The target is an HTH gntR-type domain-containing protein from Bacillota.

Target sequence: MIKIDPRSPHPYYEQIISAIKQQCLAKILLPGDKLPSVREMAGTILVNPNTISKAYQELERQGVIETLRGKGTYIAERQTNPINTELELKLQKQLEEFCIEALYLEIPKETLTAWIEENYKKLKKE

Starting minibinder sequence: SDAVSENLGQYLDSPRYRRFQREMKEWEEAYEAAGGDEDDDEPFTRWFNDFAAEVAAELEAEQ

Co-folded model of the target and the binder:
Amino acid sequence: MIKIDPRSPHPYYEQIISAIKQQCLAKILLPGDKLPSVREMAGTILVNPNTISKAYQELERQGVIETLRGKGTYIAERQTNPINTELELKLQKQLEEFCIEALYLEIPKETLTAWIEENYKKLKKE
Amino acid sequence: SDAVSENLGQYLDSPRYRRFQREMKEWEEAYEAAGGDEDDDEPFTRWFNDFAAEVAAELEAEQ
């Protein structure tokens, strides 16, 4: 189930995107699985339908989900298209911003590496 | 508790979700009967905001 944190600095649509991706990584959501409609999801988490729609549009743009006219919204089959240059460049930029903050806080590189390994273990299900 | 929100199957059986589904269906049937445009999402969004405000007020009154 998706949980929205109203105290988070992240907009709700970003939290929804992250939650769906996390469920995919944990294999709770599998390719071909049907997602609730925008209206149904709005009712399940009591979030404005426009916010749900924005999250679904971005997820579809990224290839995480796809909408089939008359049938609904589904988790996409991503195994055949592993590379998106735009998304990778954005991620590299976000990493730079993260490293700037980490260096300012004097966090050792070894600590960052340990955090990365812990998150990959926690978030990725084999 | 958050147990309902952490398990989609359990949430789908919850009283709050069943109330939402019932009232949404009633609204959609009335909207269609009045000749509403099914491609226009703004009327649903307004209905939903009123529904959510109602729920929030009920929860606040119960505290």

All structures and outcomes here come from computation, not from experiment.

Q: What is R16L in the starting binder predicted to do to affinity for the target?

A: It raises predicted affinity greatly. In helix 1, binder R16 only grazes target L46, and L16 has no lasting contact, so local contacts do not explain the gain. The binder does take a different pose, however. Its N-terminal loop now makes backbone hydrogen bonds with target L46 and N48, and its D39 pairs with target R69. The gain may come from this rearrangement. R16L is kept, and this mutant becomes the parent, the design that is built on and compared against.

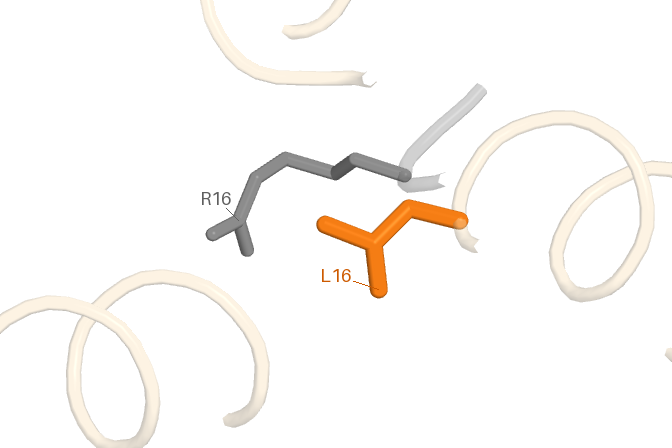
R16L, with the old binder laid onto the new pose and no target residue near enough to draw; close-ups show the old side chain in gray, the new one in orange and target residues in blue. These views use one predicted model apiece and draw its polar contacts as dashes; only those that persist from model to model count as bonds in the text.

Q: Say we engineer E28D into the parent. Gain, loss, or no real change in predicted binding?

A: No real change. Binder E28, in helix 1, rests against target R39 and forms a salt bridge with it. The shorter aspartate gives up the packing but keeps the bridge, while binder F44 loses touch with target A42. Retaining the charge pair seems to be enough. The parent keeps E28.

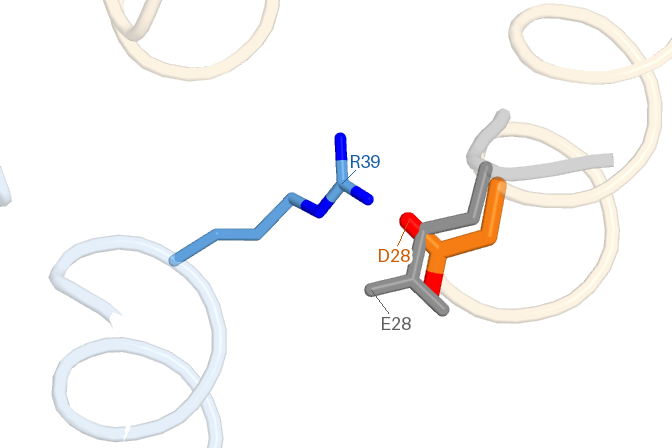
E28D beside target R39.

Q: Which direction does the modelled affinity move with E6Y?

A: Steeply downward. Binder E6, in the N-terminal loop, shares a backbone hydrogen bond with target N48, and with tyrosine the binder cannot be placed reliably. A backbone bond does not itself require glutamate, so the bulky ring or the lost charge may be disturbing how the loop lies. E6 stays.

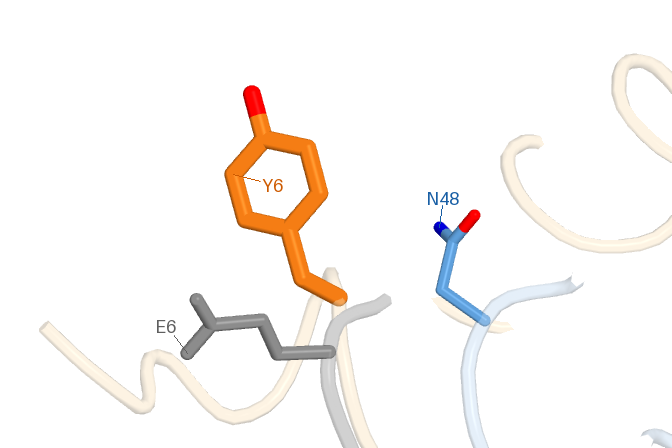
E6Y beside target N48.

Q: Would ordering T45I be expected to give a better binder than the parent?

A: No, a much worse one is predicted. Binder T45, in helix 2, sits against target P49. Isoleucine keeps that contact and also reaches target N50, but binder F48 comes away from target V47. The larger, nonpolar side chain may gain its contact at the expense of more useful packing nearby. The substitution is dropped.

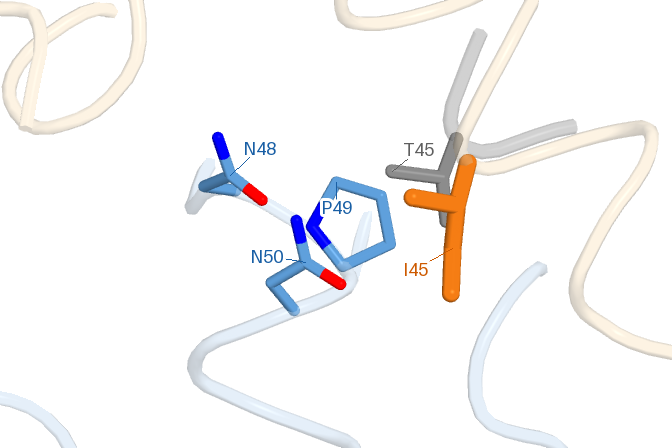
T45I with target N48, P49 and N50.

Q: What happens to computed binding if we go with N7Y?

A: It gets weaker. In the binder's N-terminal loop, N7 both touches target Y12 and hydrogen-bonds to it. Tyrosine spreads over target I4, P6, Y12 and V47 but lacks the hydrogen bond. Broader packing apparently does not repay the loss of a well-placed polar interaction, and N7 is retained.

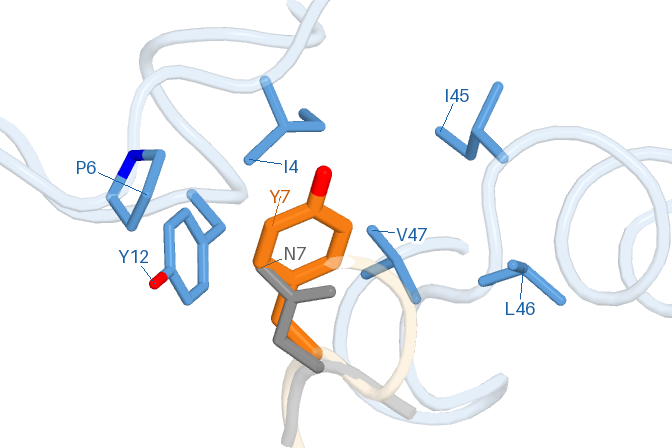
N7Y among target I4, P6, Y12, I45, L46 and V47.

Q: What is the likely effect of L8Y?

A: A large predicted loss in binding. Binder L8 holds the N-terminal loop to target L46 in two ways, through nonpolar packing and a hydrogen bond between backbones. The mutant has no dependable pose. A longer, rigid ring may not fit while the two backbones stay paired. The parent is unchanged.

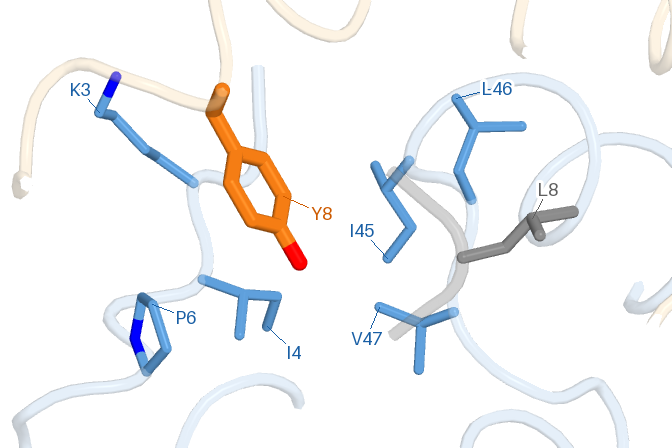
L8Y laid onto the parent's pose, with target K3, I4, P6, I45, L46 and V47.

Q: Tell me what N49S does to predicted affinity for the target.

A: It lowers it sharply. Binder N49, in helix 2, hydrogen-bonds to target N48, and with serine no convincing complex emerges. Serine is also polar, but it is shorter and probably cannot reproduce the reach and geometry of the amide. N49 stays.

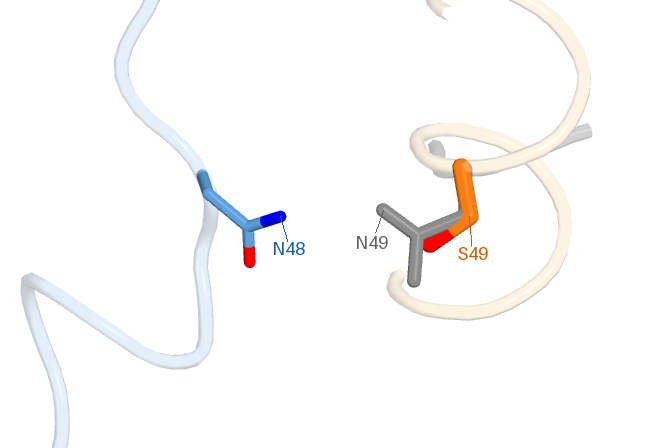
N49S beside target N48.

Q: Say we put D39S into the binder. Is the prediction a gain, a loss, or no real change in binding?

A: A large loss. Binder D39, in the loop between the helices, lies against target R69, forms a salt bridge with it, and hydrogen-bonds to the backbone of target G70. The mutant's placement is uncertain. Neutral serine cannot balance the arginine's charge, which suggests that the carboxylate anchors this loop. The parent keeps D39.

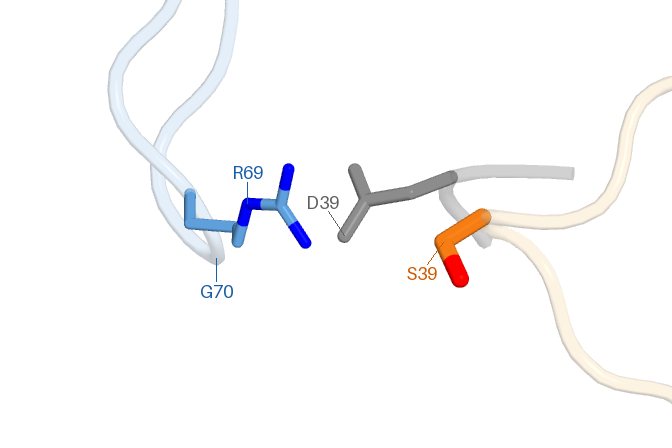
D39S with target R69 and G70.

Q: Which way does the computed affinity move with F20Y?

A: Far downward. Binder F20, in helix 1, lies over target G43 and L46. Tyrosine still covers G43 and adds a hydrogen bond to the backbone of target R39, but it leaves L46, and the pose shifts. Binder Y11 now meets target M1 and T44, and binder Y17 meets target G43. Meanwhile binder S5 and E6 lose their hydrogen bonds to target N48, as does binder N7 to target Y12. Accommodating the hydroxyl seems to pull the N-terminal loop out of place. F20 is retained.

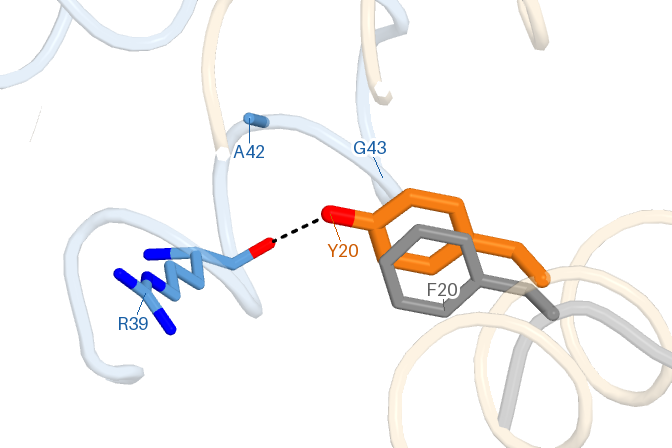
F20Y with target R39, A42 and G43, the old binder laid onto the new pose.

Q: Would F48S give a better binder than the parent, going by the predictions?

A: No, a far worse one. From helix 2, binder F48 covers target V47, N48 and P49. With serine, the binder finds no well-defined position on the target. A small polar group presumably leaves bare the surface that the aromatic ring buries. The substitution is set aside.

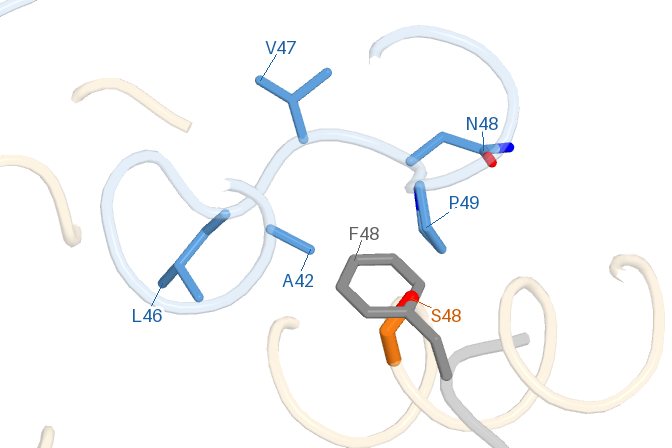
F48S with target A42, L46, V47, N48 and P49.

Q: What happens to modelled binding with E38W?

A: It gets much weaker. Binder E38, in the loop between the helices, forms a salt bridge with target R39, whereas tryptophan only leans on that arginine. Binder L12 gains contact with target L46, but binder S5 and E6 lose their hydrogen bonds to target N48, and binder N7 no longer packs against target Y12. Both the missing charge pair and the loosened N-terminal loop may contribute. E38 stays.

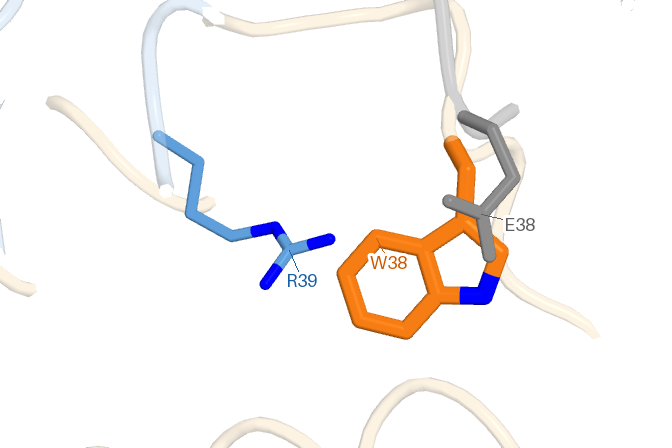
E38W beside target R39.

Q: What effect should we expect from M24Y?

A: A predicted loss in binding. Binder M24, in helix 1, fits against target R39 and G43. Tyrosine stays against R39 and hydrogen-bonds to its backbone, but no longer touches G43. Flexible methionine probably follows this surface of the target helix better than a flat ring can. The parent keeps M24.

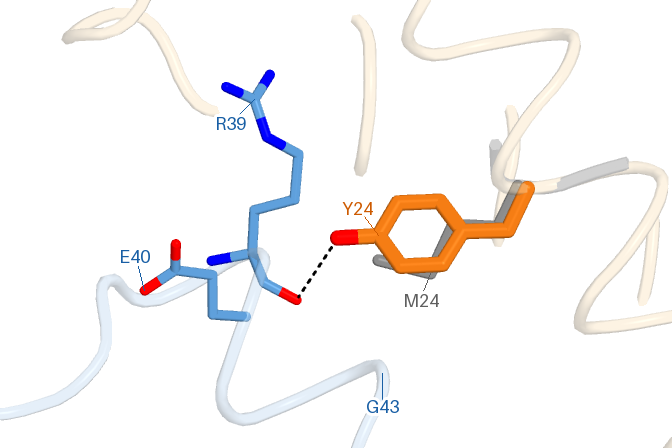
M24Y with target R39, E40 and G43.

Q: What does Q10E do to the expected affinity for the target?

A: It lowers it greatly. Binder Q10, in the N-terminal loop, rests on target P6. Glutamate has no stable partner, and the pose shifts. Binder L8 picks up target M1, while binder Y11 touches target L46 and bonds to the backbone of target G43. The hydrogen bonds from binder S5 and E6 to target N48, and from binder N7 to target Y12, are lost. Since the two side chains are similar in size, the added charge is a plausible cause. Q10 is retained.

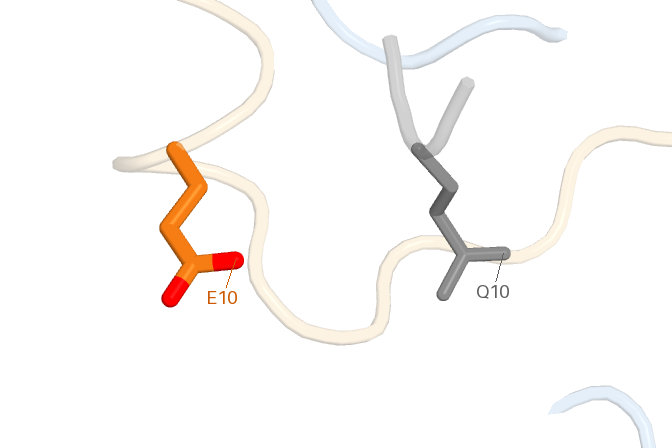
Q10E, with the old binder laid onto the new pose and no target residue near enough to draw.

Q: Say we engineer P15A into the parent. Gain, loss, or no real change in computed binding?

A: A gain. Neither proline nor alanine at this position in binder helix 1 makes lasting contact with the target. Elsewhere, binder F44 loses its contact with target A42, so the contacts do not explain the improvement. Alanine restores a backbone NH and removes the constraint of the proline ring, which might help the helix or the preceding loop settle. This mutant, R16L+P15A, becomes the parent.

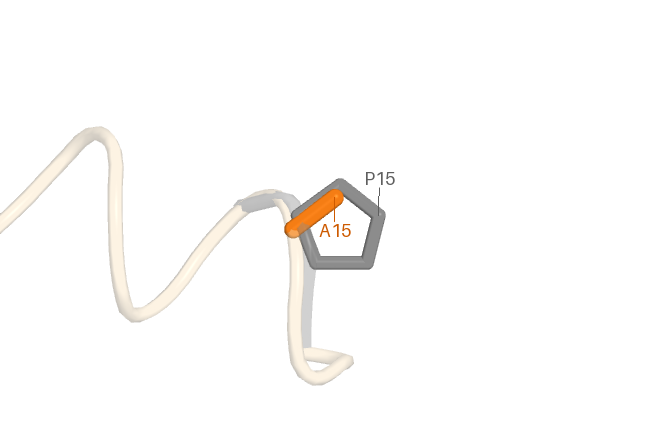
P15A, with no target residue near enough to draw.

Q: Which direction does the predicted affinity move with Q21K?

A: Nowhere much; it stays about level. Binder Q21, in helix 1, has no consistent target contact, while lysine reaches the backbone of target G43 with a hydrogen bond. The cost of ordering and partly desolvating a long, charged side chain may cancel the benefit. The substitution is not carried forward.

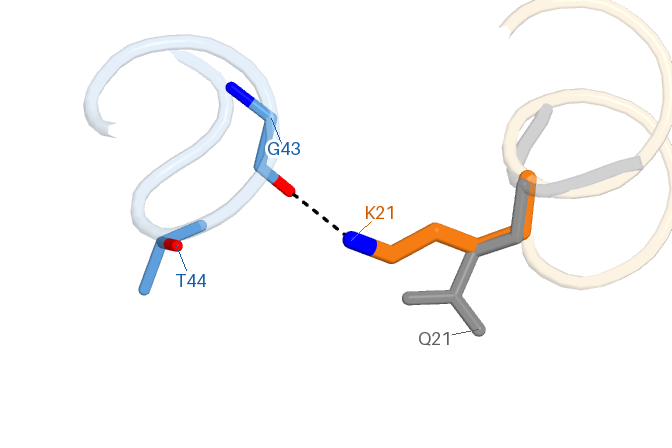
Q21K with target G43 and T44.

Q: Would ordering E28D on the R16L+P15A parent be expected to give a better binder?

A: No, a roughly equivalent one is predicted. As before, aspartate in binder helix 1 loses the packing against target R39 but preserves the salt bridge. The same result on both parents suggests that either length of acidic side chain serves here. E28 stays.

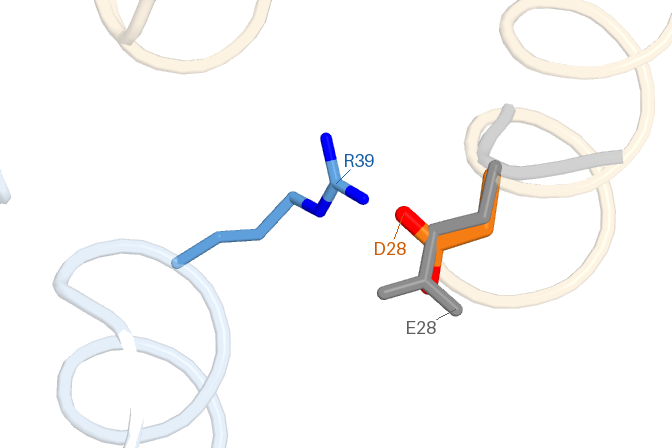
E28D in the R16L+P15A background, beside target R39.

Q: What happens to predicted binding if we go with T45D?

A: It gets far weaker. Binder T45 in helix 2 touches target P49, and with aspartate there is no trustworthy pose. Burying a charge against a nonpolar proline ring is likely to be costly. Since isoleucine also fares badly, the position seems to suit threonine's combination of modest size and no charge. The parent is unchanged.

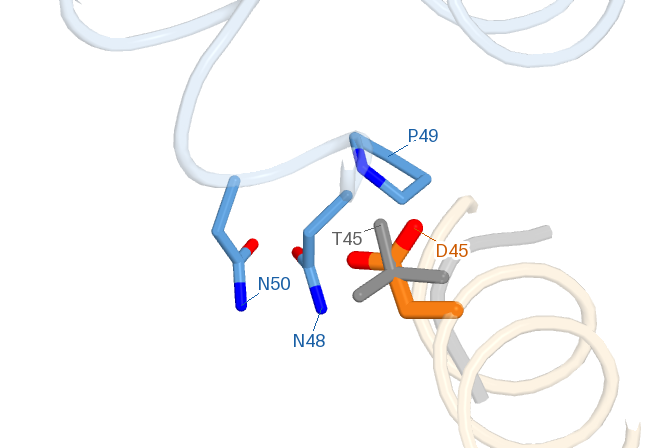
T45D with target N48, P49 and N50.

Q: What is the likely effect of L8W?

A: A large loss in modelled binding. Binder L8 packs against target L46 and pairs with its backbone, while the tryptophan mutant cannot be positioned with any certainty. Together with L8Y, this suggests that the loop has room for leucine here but not for a large aromatic ring. L8 is retained.

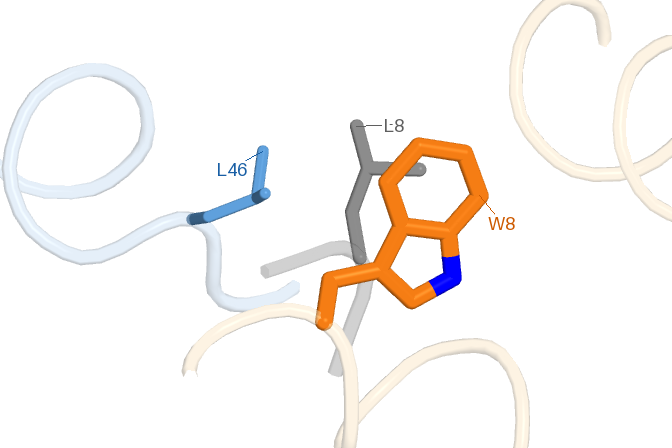
L8W beside target L46.

The best design overall is R16L+P15A. It is predicted to bind far better than the starting binder, and its interface is modelled with confidence.

Final sequence: SDAVSENLGQYLDSALYRRFQREMKEWEEAYEAAGGDEDDDEPFTRWFNDFAAEVAAELEAEQ

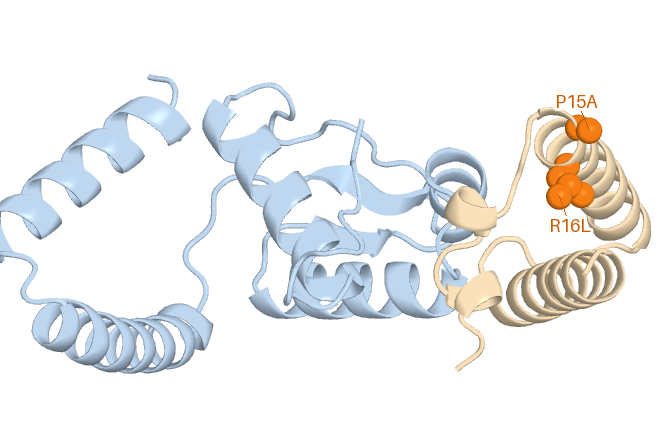
The whole final complex, with the target in pale blue, the binder in pale orange and the side chains from R16L+P15A as orange spheres.

The predictions favor a binder that holds the target's L46 to P49 stretch with both a loop and a helix. In the binder's N-terminal loop, the backbones of S5 and E6 bond to target N48, and those of L8 and G9 to target L46. Among the side chains tried, this loop does best with glutamate at 6, a hydrogen-bonding asparagine at 7, leucine at 8 and neutral glutamine at 10. In binder helix 2, aromatic F44 and F48 and compact T45 surround target P49, while the amide of N49 reaches target N48.

Around target G43, the predictions favor nonpolar F20 and M24 on the binder. The target's arginines call for acidic partners: binder E38 and either glutamate or aspartate at 28 for target R39, and binder D37 and D39 for target R69. Alanine at binder position 15 and leucine at 16 are favored despite making no lasting contact.

The changes to avoid in the binder, by these predictions, are large aromatics at 6, 7, 8 and 38, tyrosine at 20 or 24, a negative charge at 10 or 45, isoleucine at 45, and serine at 39, 48 or 49. New contacts are a poor trade when they come at the cost of the N-terminal loop's hydrogen bonds.